Interviewer: An asparagine on a strand of the target, a bacterial polymer-forming cytoskeletal protein, takes hydrogen bonds from the backbone of our nanobody's CDR3. Here are the sequences, each numbered sequentially rather than by an antibody scheme.

Target: MQPSIGPESQKFSLFGKGSKIKGTFYLKGVTRLSSIVEGEIIMEDDEDLSIEREGEVKGLIKCFNLNIYGKLEGEIEARGKVTIYPSATFLGKINAQSISIHPGAQINMEGHTLL

Starting nanobody: DVQLVESGGGLVQAGGSLRVSCAASGRTSSIFAVGWFRQAPGKEREFVAAIIWNGGILYYADSVKGRFTISRDSAKNTVYLQMNSLKPEDTAVYYCAAVLKGRLVRLGLLKDYNYWGQGTQVTVSS

In silico complex, binder last:
Amino acid sequence: MQPSIGPESQKFSLFGKGSKIKGTFYLKGVTRLSSIVEGEIIMEDDEDLSIEREGEVKGLIKCFNLNIYGKLEGEIEARGKVTIYPSATFLGKINAQSISIHPGAQINMEGHTLL
Amino acid sequence: DVQLVESGGGLVQAGGSLRVSCAASGRTSSIFAVGWFRQAPGKEREFVAAIIWNGGILYYADSVKGRFTISRDSAKNTVYLQMNSLKPEDTAVYYCAAVLKGRLVRLGLLKDYNYWGQGTQVTVSS
């Protein structure tokens, strides 16, 4: 994992790839997760949250925009757009302003747009 | 325990429009998604469009994008496929299919759908 050097590297992963963590996390700034998180992830600003291919989340996500490349089981409360990419798996519920599902994604969900 | 019945197929001239319907009955509260597939003579059944039962999220095959529209009337438990700008290559038997809540599926993959209708013939003349 190449950590924080230069403007693009000012982003961070919560923990090293493959790490398992449990709890409630209050985050600011553009965030990319490559770890396994069980619990709640709460973005306190309108920056993008991405669950990378190696990332897994079980629980609740509250955010603005969410990009899913990895695995997510649970509930999403997004004030913006949720995008589910081809490598992703998602099981659960989404509340978002808009939801985009790319071909190849493995899903089973109940989705509600706020508009 | 979910039954699907297609209707609305027929003969239409190229450039014309047709709407086919898929009425769902039985345990419709268990449905995750409904998809439309089609099978032309001598070809394999292929994905056309899908709609997530709750939330109305839509998904289209590239070959029909911009021409076909999938929608749902929740009061009637019916899914529609509005087909505009029809071409002779759209000639096929159109099938609706459903997948239930609970398991991960790929909406474009016919093998992931549990329940199928009998099909309705759409013929587009040149």

Designer: That asparagine is target N108. Every structure and binding outcome here comes from a model, and none is measured. Each design mutates the template, meaning the best nanobody so far.

Interviewer: Take I57→T + V105→F + R106→K. In CDR2, I57 rests against target I99, I101 and M109. In CDR3, V105 pairs backbones with target I107, and R106 lies against target Q106. I need a binder at least as good as the template. Does this clear that bar?

Designer: No, it is predicted to fall short, with no reliable placement on the target. Threonine offers less hydrophobic surface and phenylalanine adds bulk, but their effects can't be separated here.

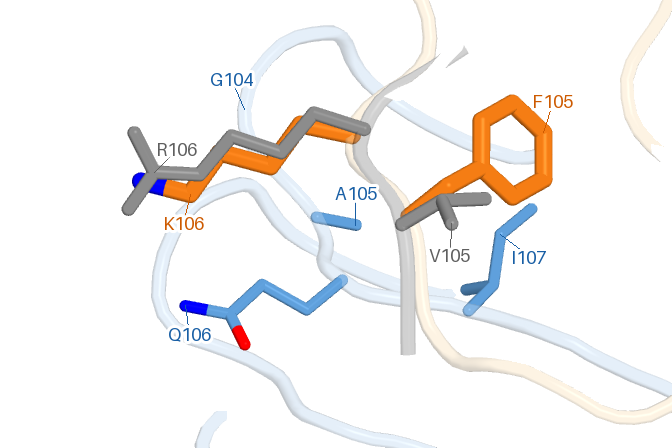
R106→K and V105→F beside target G104 through I107, with old side chains gray, new ones orange and target residues blue. Each close-up shows one of several predicted models, with close polar atoms joined by dashes; the text goes by what most predictions agree on, which may be fewer bonds.

Interviewer: Now K101→R + R103→M + V105→P, all in CDR3. K101 grazes target N108, R103's backbone bonds to it, and V105 has that backbone pairing. Does this reduce affinity?

Designer: Yes, predicted affinity drops, and the pose is uncertain. Proline lacks the amide hydrogen used in strand pairing, making it a suspect, though not an isolated one.

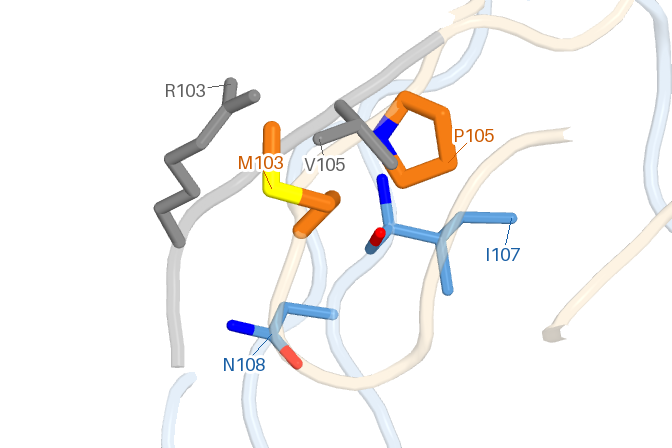
V105→P and R103→M near target I107 and N108.

Interviewer: What happens with V105→F alone, where the backbone meets target I107?

Designer: Predicted binding deteriorates, so this mutation is costly by itself. No dependable pose emerges. Phenylalanine keeps the same backbone groups, so its ring may simply be too bulky.

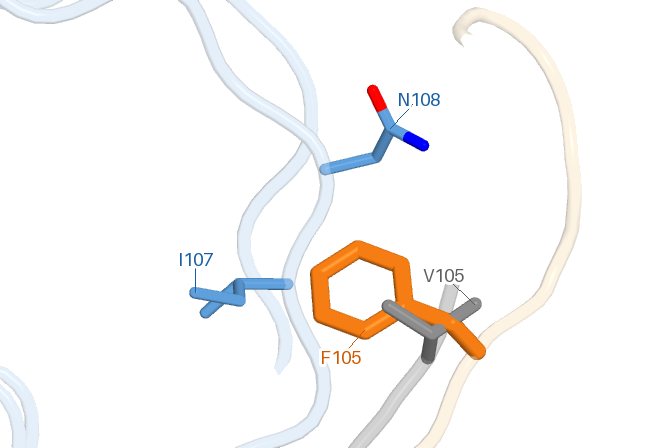
V105→F laid onto the template's pose, near target I107 and N108.

Interviewer: I52 in CDR2 leans on target M109. Is I52→H tolerated without loss of affinity?

Designer: No, the model expects a loss and can't settle on a pose. A polar ring is probably a poorer partner for methionine than an aliphatic side chain.

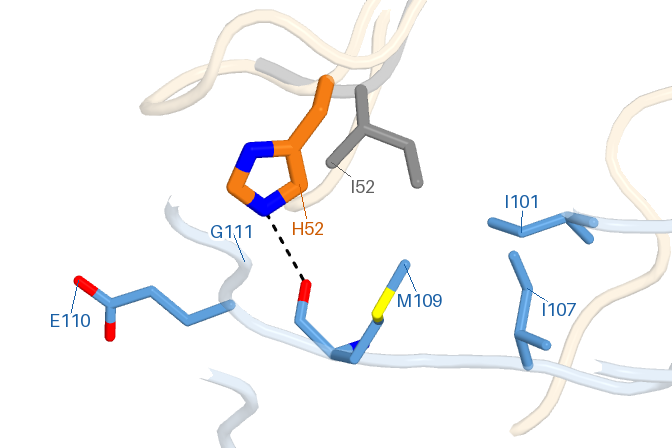
I52→H near target I101, I107 and M109.

Interviewer: Back at the pairing with target I107, is V105→Q a gain, a loss or neutral?

Designer: A predicted loss, with the contacts unresolved. Valine is compact, branched and inclined to form strands. Phenylalanine, proline and glutamine each give up some of that, which may be the common thread.

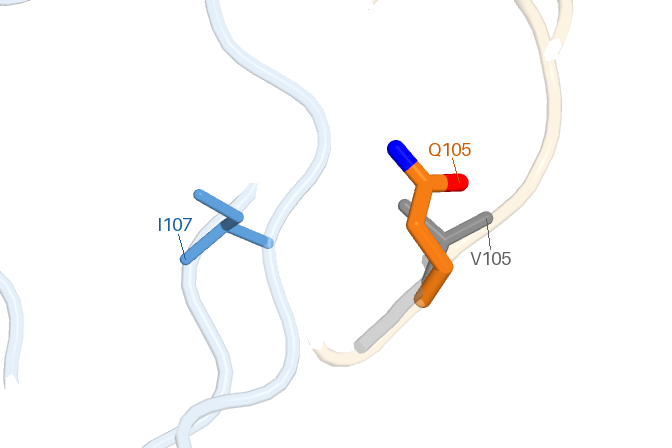
V105→Q beside target I107.

Interviewer: R103 bonds to target N108 through its backbone. Is R103→Y better, worse or the same?

Designer: Worse in the prediction, with no trustworthy pose. Tyrosine could make the same bond, so the contacts don't explain it.

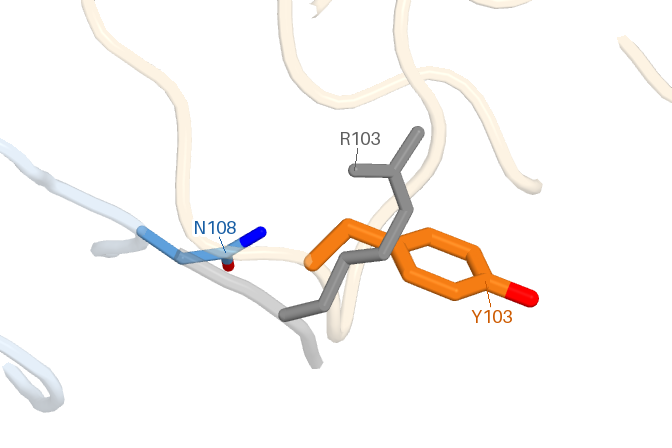
R103→Y beside target N108.

Interviewer: Consider F32→W + Y59→T + L107→Q. F32 in CDR1 covers target I107, N108 and M109, Y59 in CDR2 meets target P103, and L107 in CDR3 touches target I107. Does it at least match the template?

Designer: No, it is expected to bind less well, and its position is unclear. One ring grows, another disappears and a leucine turns polar. Any of these could disturb the hydrophobic fit.

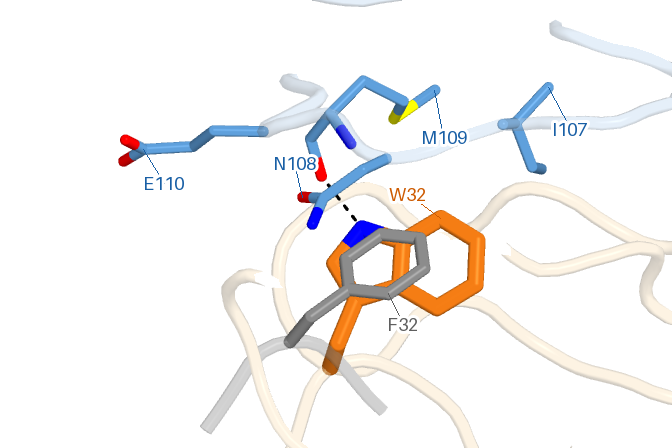
F32→W over target I107, N108, M109 and E110.

Interviewer: The backbone of G102 in CDR3 also bonds to target N108. Does G102→Q reduce affinity?

Designer: Yes, according to the model, which finds no convincing pose. Glycine permits turns that other residues strain to make, and the loop may need one here.

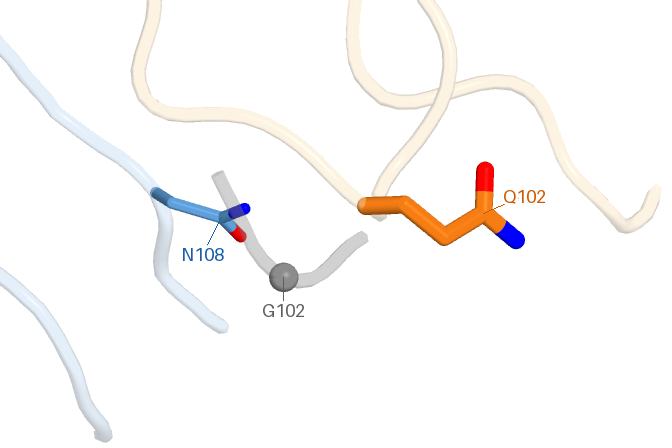
G102→Q beside target N108.

Interviewer: What happens to binding with I52→F, at the contact with target M109?

Designer: It probably deteriorates, and the predicted placement is unreliable. Both histidine and the nonpolar phenylalanine fare worse than isoleucine, suggesting that shape matters and a ring fits poorly.

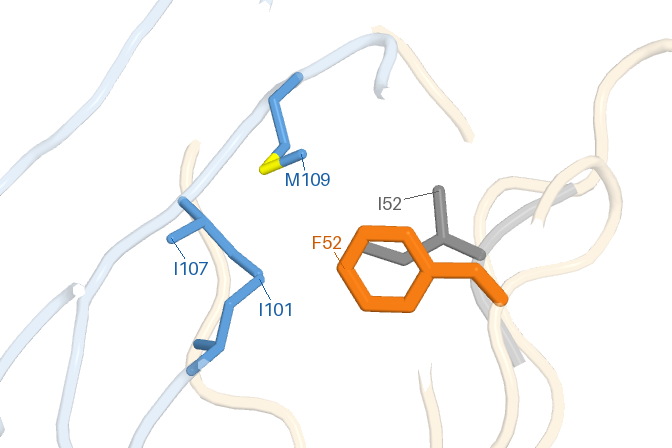
I52→F near target I101, I107 and M109.

Interviewer: Is R106→Y tolerated where the arginine lies along target Q106?

Designer: No, predicted affinity falls, with no clear pose to inspect. A stiff ring may be harder to accommodate than a flexible chain. The starting sequence is still the template.

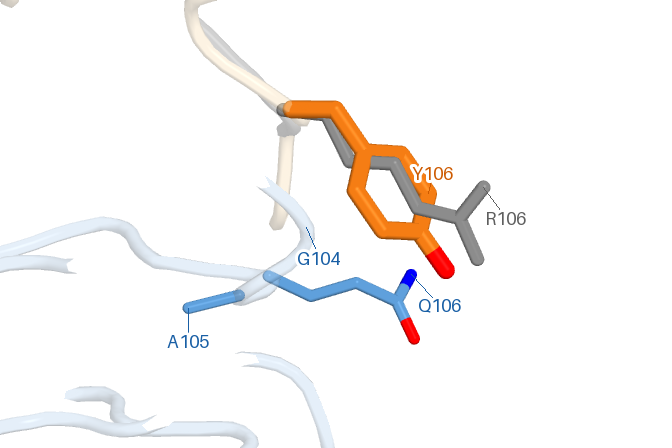
R106→Y near target G104, A105 and Q106.

Interviewer: V99 in CDR3 has no steady contact with the target. How would you label V99→A?

Designer: A large predicted gain, and it becomes the template. A99 makes no steady contact either, but N54 in CDR2 gains a backbone-to-backbone hydrogen bond with target G111. A smaller residue at the base of CDR3 may let the loops settle differently.

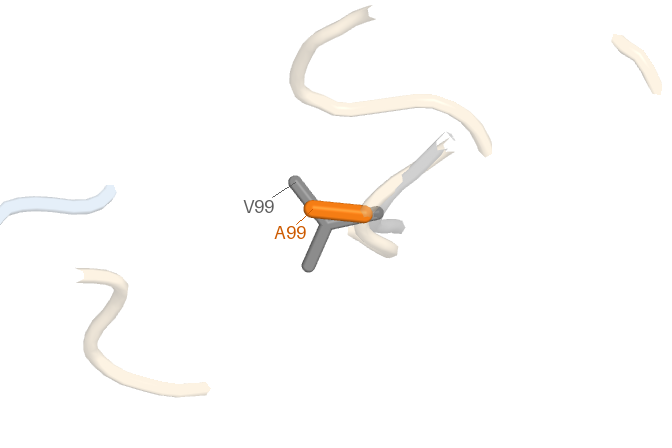
V99→A, with no target residue close enough to draw.

Interviewer: In this template, G55 in CDR2 only brushes target G111 and H112. Is G55→Y better, worse or the same?

Designer: Far worse by prediction, and the model can no longer place it reliably. Tyrosine may crowd the target or distort the turn beside N54's new bond.

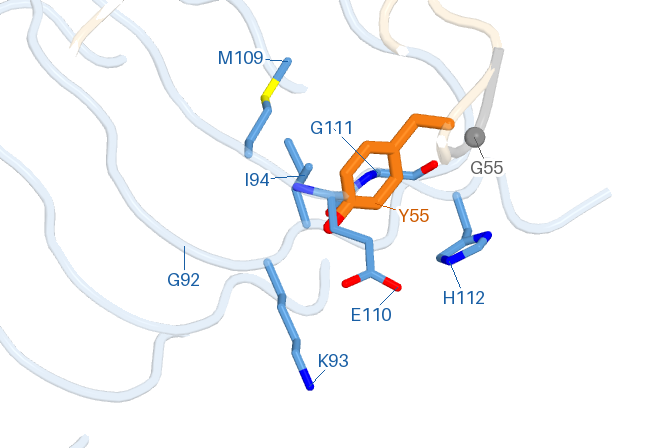
G55→Y laid onto the template's pose, near target G92 through I94 and M109 through H112.

Interviewer: I57 now sits against target I99 and M109. Does I57→L meet the template's standard?

Designer: No, predicted binding is weaker. Leucine keeps target I99 but trades M109 for I101. It is similarly hydrophobic, so the different branching probably fits this patch less well.

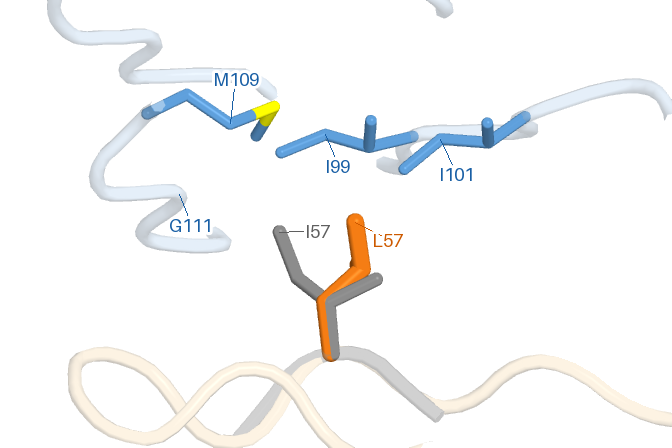
I57→L among target I99, I101, M109 and G111.

Interviewer: Take F32→D + N54→L + L104→D. F32 covers target I107 through M109, and N54 touches target E110 while bonding to G111. L104 in CDR3 nestles against target T89, Q106 and I107. Does this reduce affinity?

Designer: Yes, sharply in the prediction, leaving no credible pose. Two hydrophobic contact residues become charged, and burying charge is costly. That is a plausible cause, though no single mutation can be blamed.

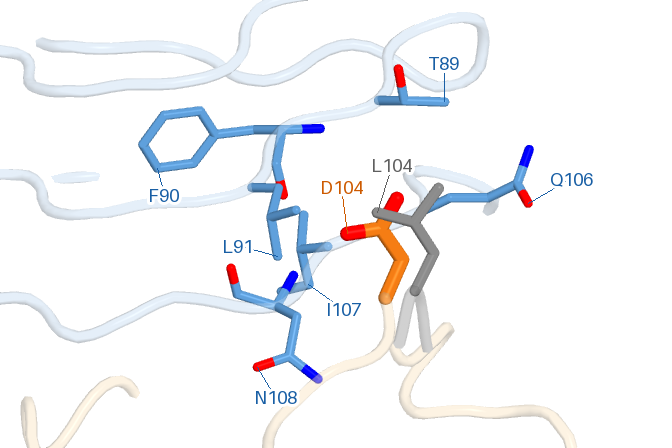
L104→D laid onto the template's pose, near target T89 through L91 and Q106 through N108.

Interviewer: What happens when R106→A shortens the side chain lying on target Q106?

Designer: Predicted binding stays about level, and the template keeps arginine. Alanine only skims target A105 and Q106. The long chain seems dispensable here, so tyrosine's earlier cost may reflect its ring more than the missing charge.

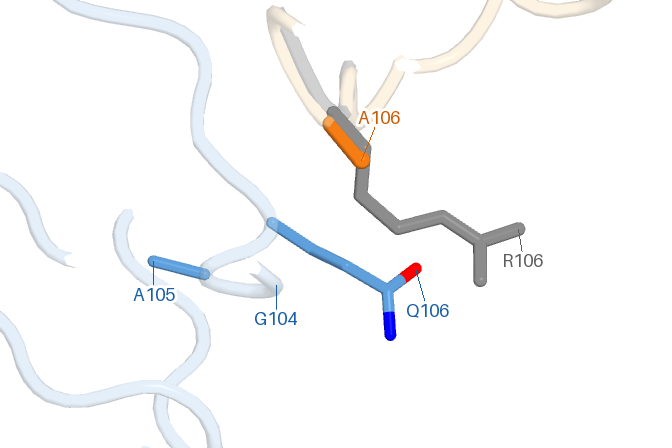
R106→A near target G104, A105 and Q106.

Interviewer: The nanobody's L109, in CDR3, makes no steady target contact. Is L109→D tolerated?

Designer: Yes, and predicted affinity even improves, so it joins V99→A in the template. D109 has no steady contact either, but R106 gains a hydrogen bond to the backbone of target G104. The aspartate may favor a loop shape that positions that residue.

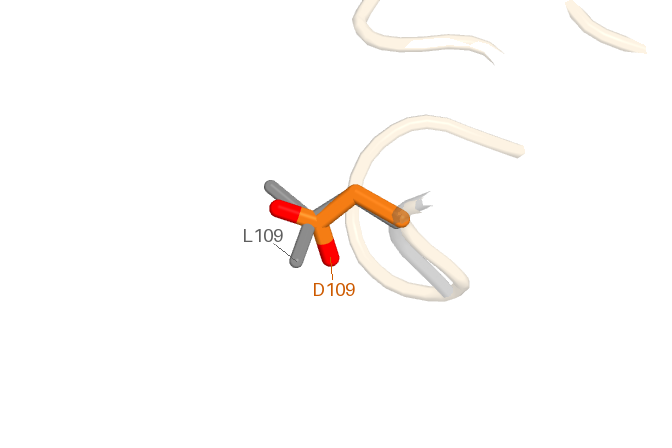
L109→D, with no target residue close enough to draw.

Interviewer: Consider N54→E + L58→E + N114→D. N54 touches target E110 and pairs backbones with G111, while L58 in CDR2 and N114 in CDR3 have no steady contacts. Gain, loss or neutral?

Designer: A predicted gain, and all three are kept. E54 retains both contacts, and E58 and D114 make no steady ones. The contacts don't explain the improvement, and none of the three can be credited alone.

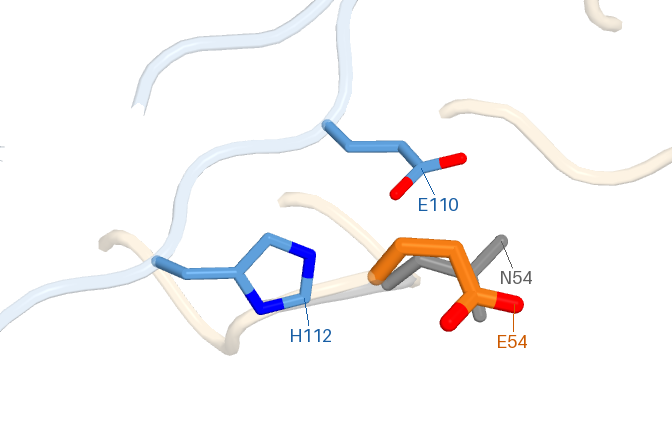
N54→E near target E110 and H112.

Interviewer: Which design is best overall?

Designer: The one carrying N54→E + L58→E + V99→A + L109→D + N114→D. It is predicted to bind far better than the start, with a confidently modelled interface.

Its sequence: DVQLVESGGGLVQAGGSLRVSCAASGRTSSIFAVGWFRQAPGKEREFVAAIIWEGGIEYYADSVKGRFTISRDSAKNTVYLQMNSLKPEDTAVYYCAAALKGRLVRLGDLKDYDYWGQGTQVTVSS

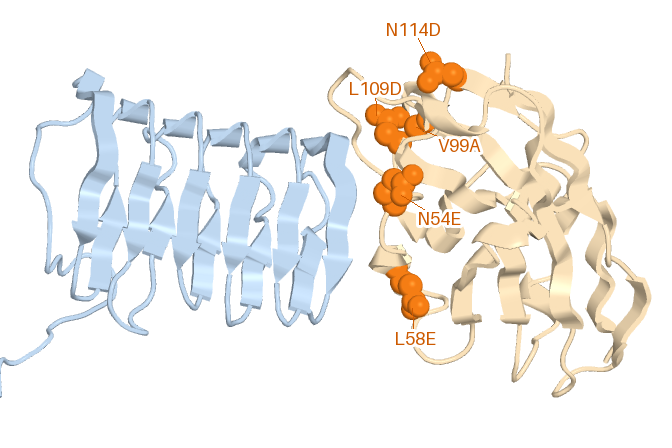
The whole final complex, with the target pale blue, the nanobody pale orange and side chains that differ from the start as orange spheres.

Interviewer: What does this target want from a binder?

Designer: The predictions favor backbone hydrogen bonds along the target's strand, with hydrophobic side chains around them. The nanobody's V105 pairs with target I107, L100 and R103 bond to target N108, and E54 pairs with target G111.

For packing, they favor keeping F32 over target I107 through M109, I52 on M109, I57 on I99 and Y59 on I101. L104 lies against target T89, L91, Q106 and I107, and L107 also meets target I107. The evidence is most direct for the compact, branched side chains at binder 52, 57 and 105, since 32, 59, 104 and 107 change only in combinations.

The predictions also favor glycine at binder 55 and 102, and arginine or alanine at 106. They argue against rings at 52, 55, 103, 105 and 106, and against making the hydrophobic contacts polar or charged. Outside the contact surface, they favor alanine at binder 99 and aspartate at 109, probably for how these shape the loops that do touch.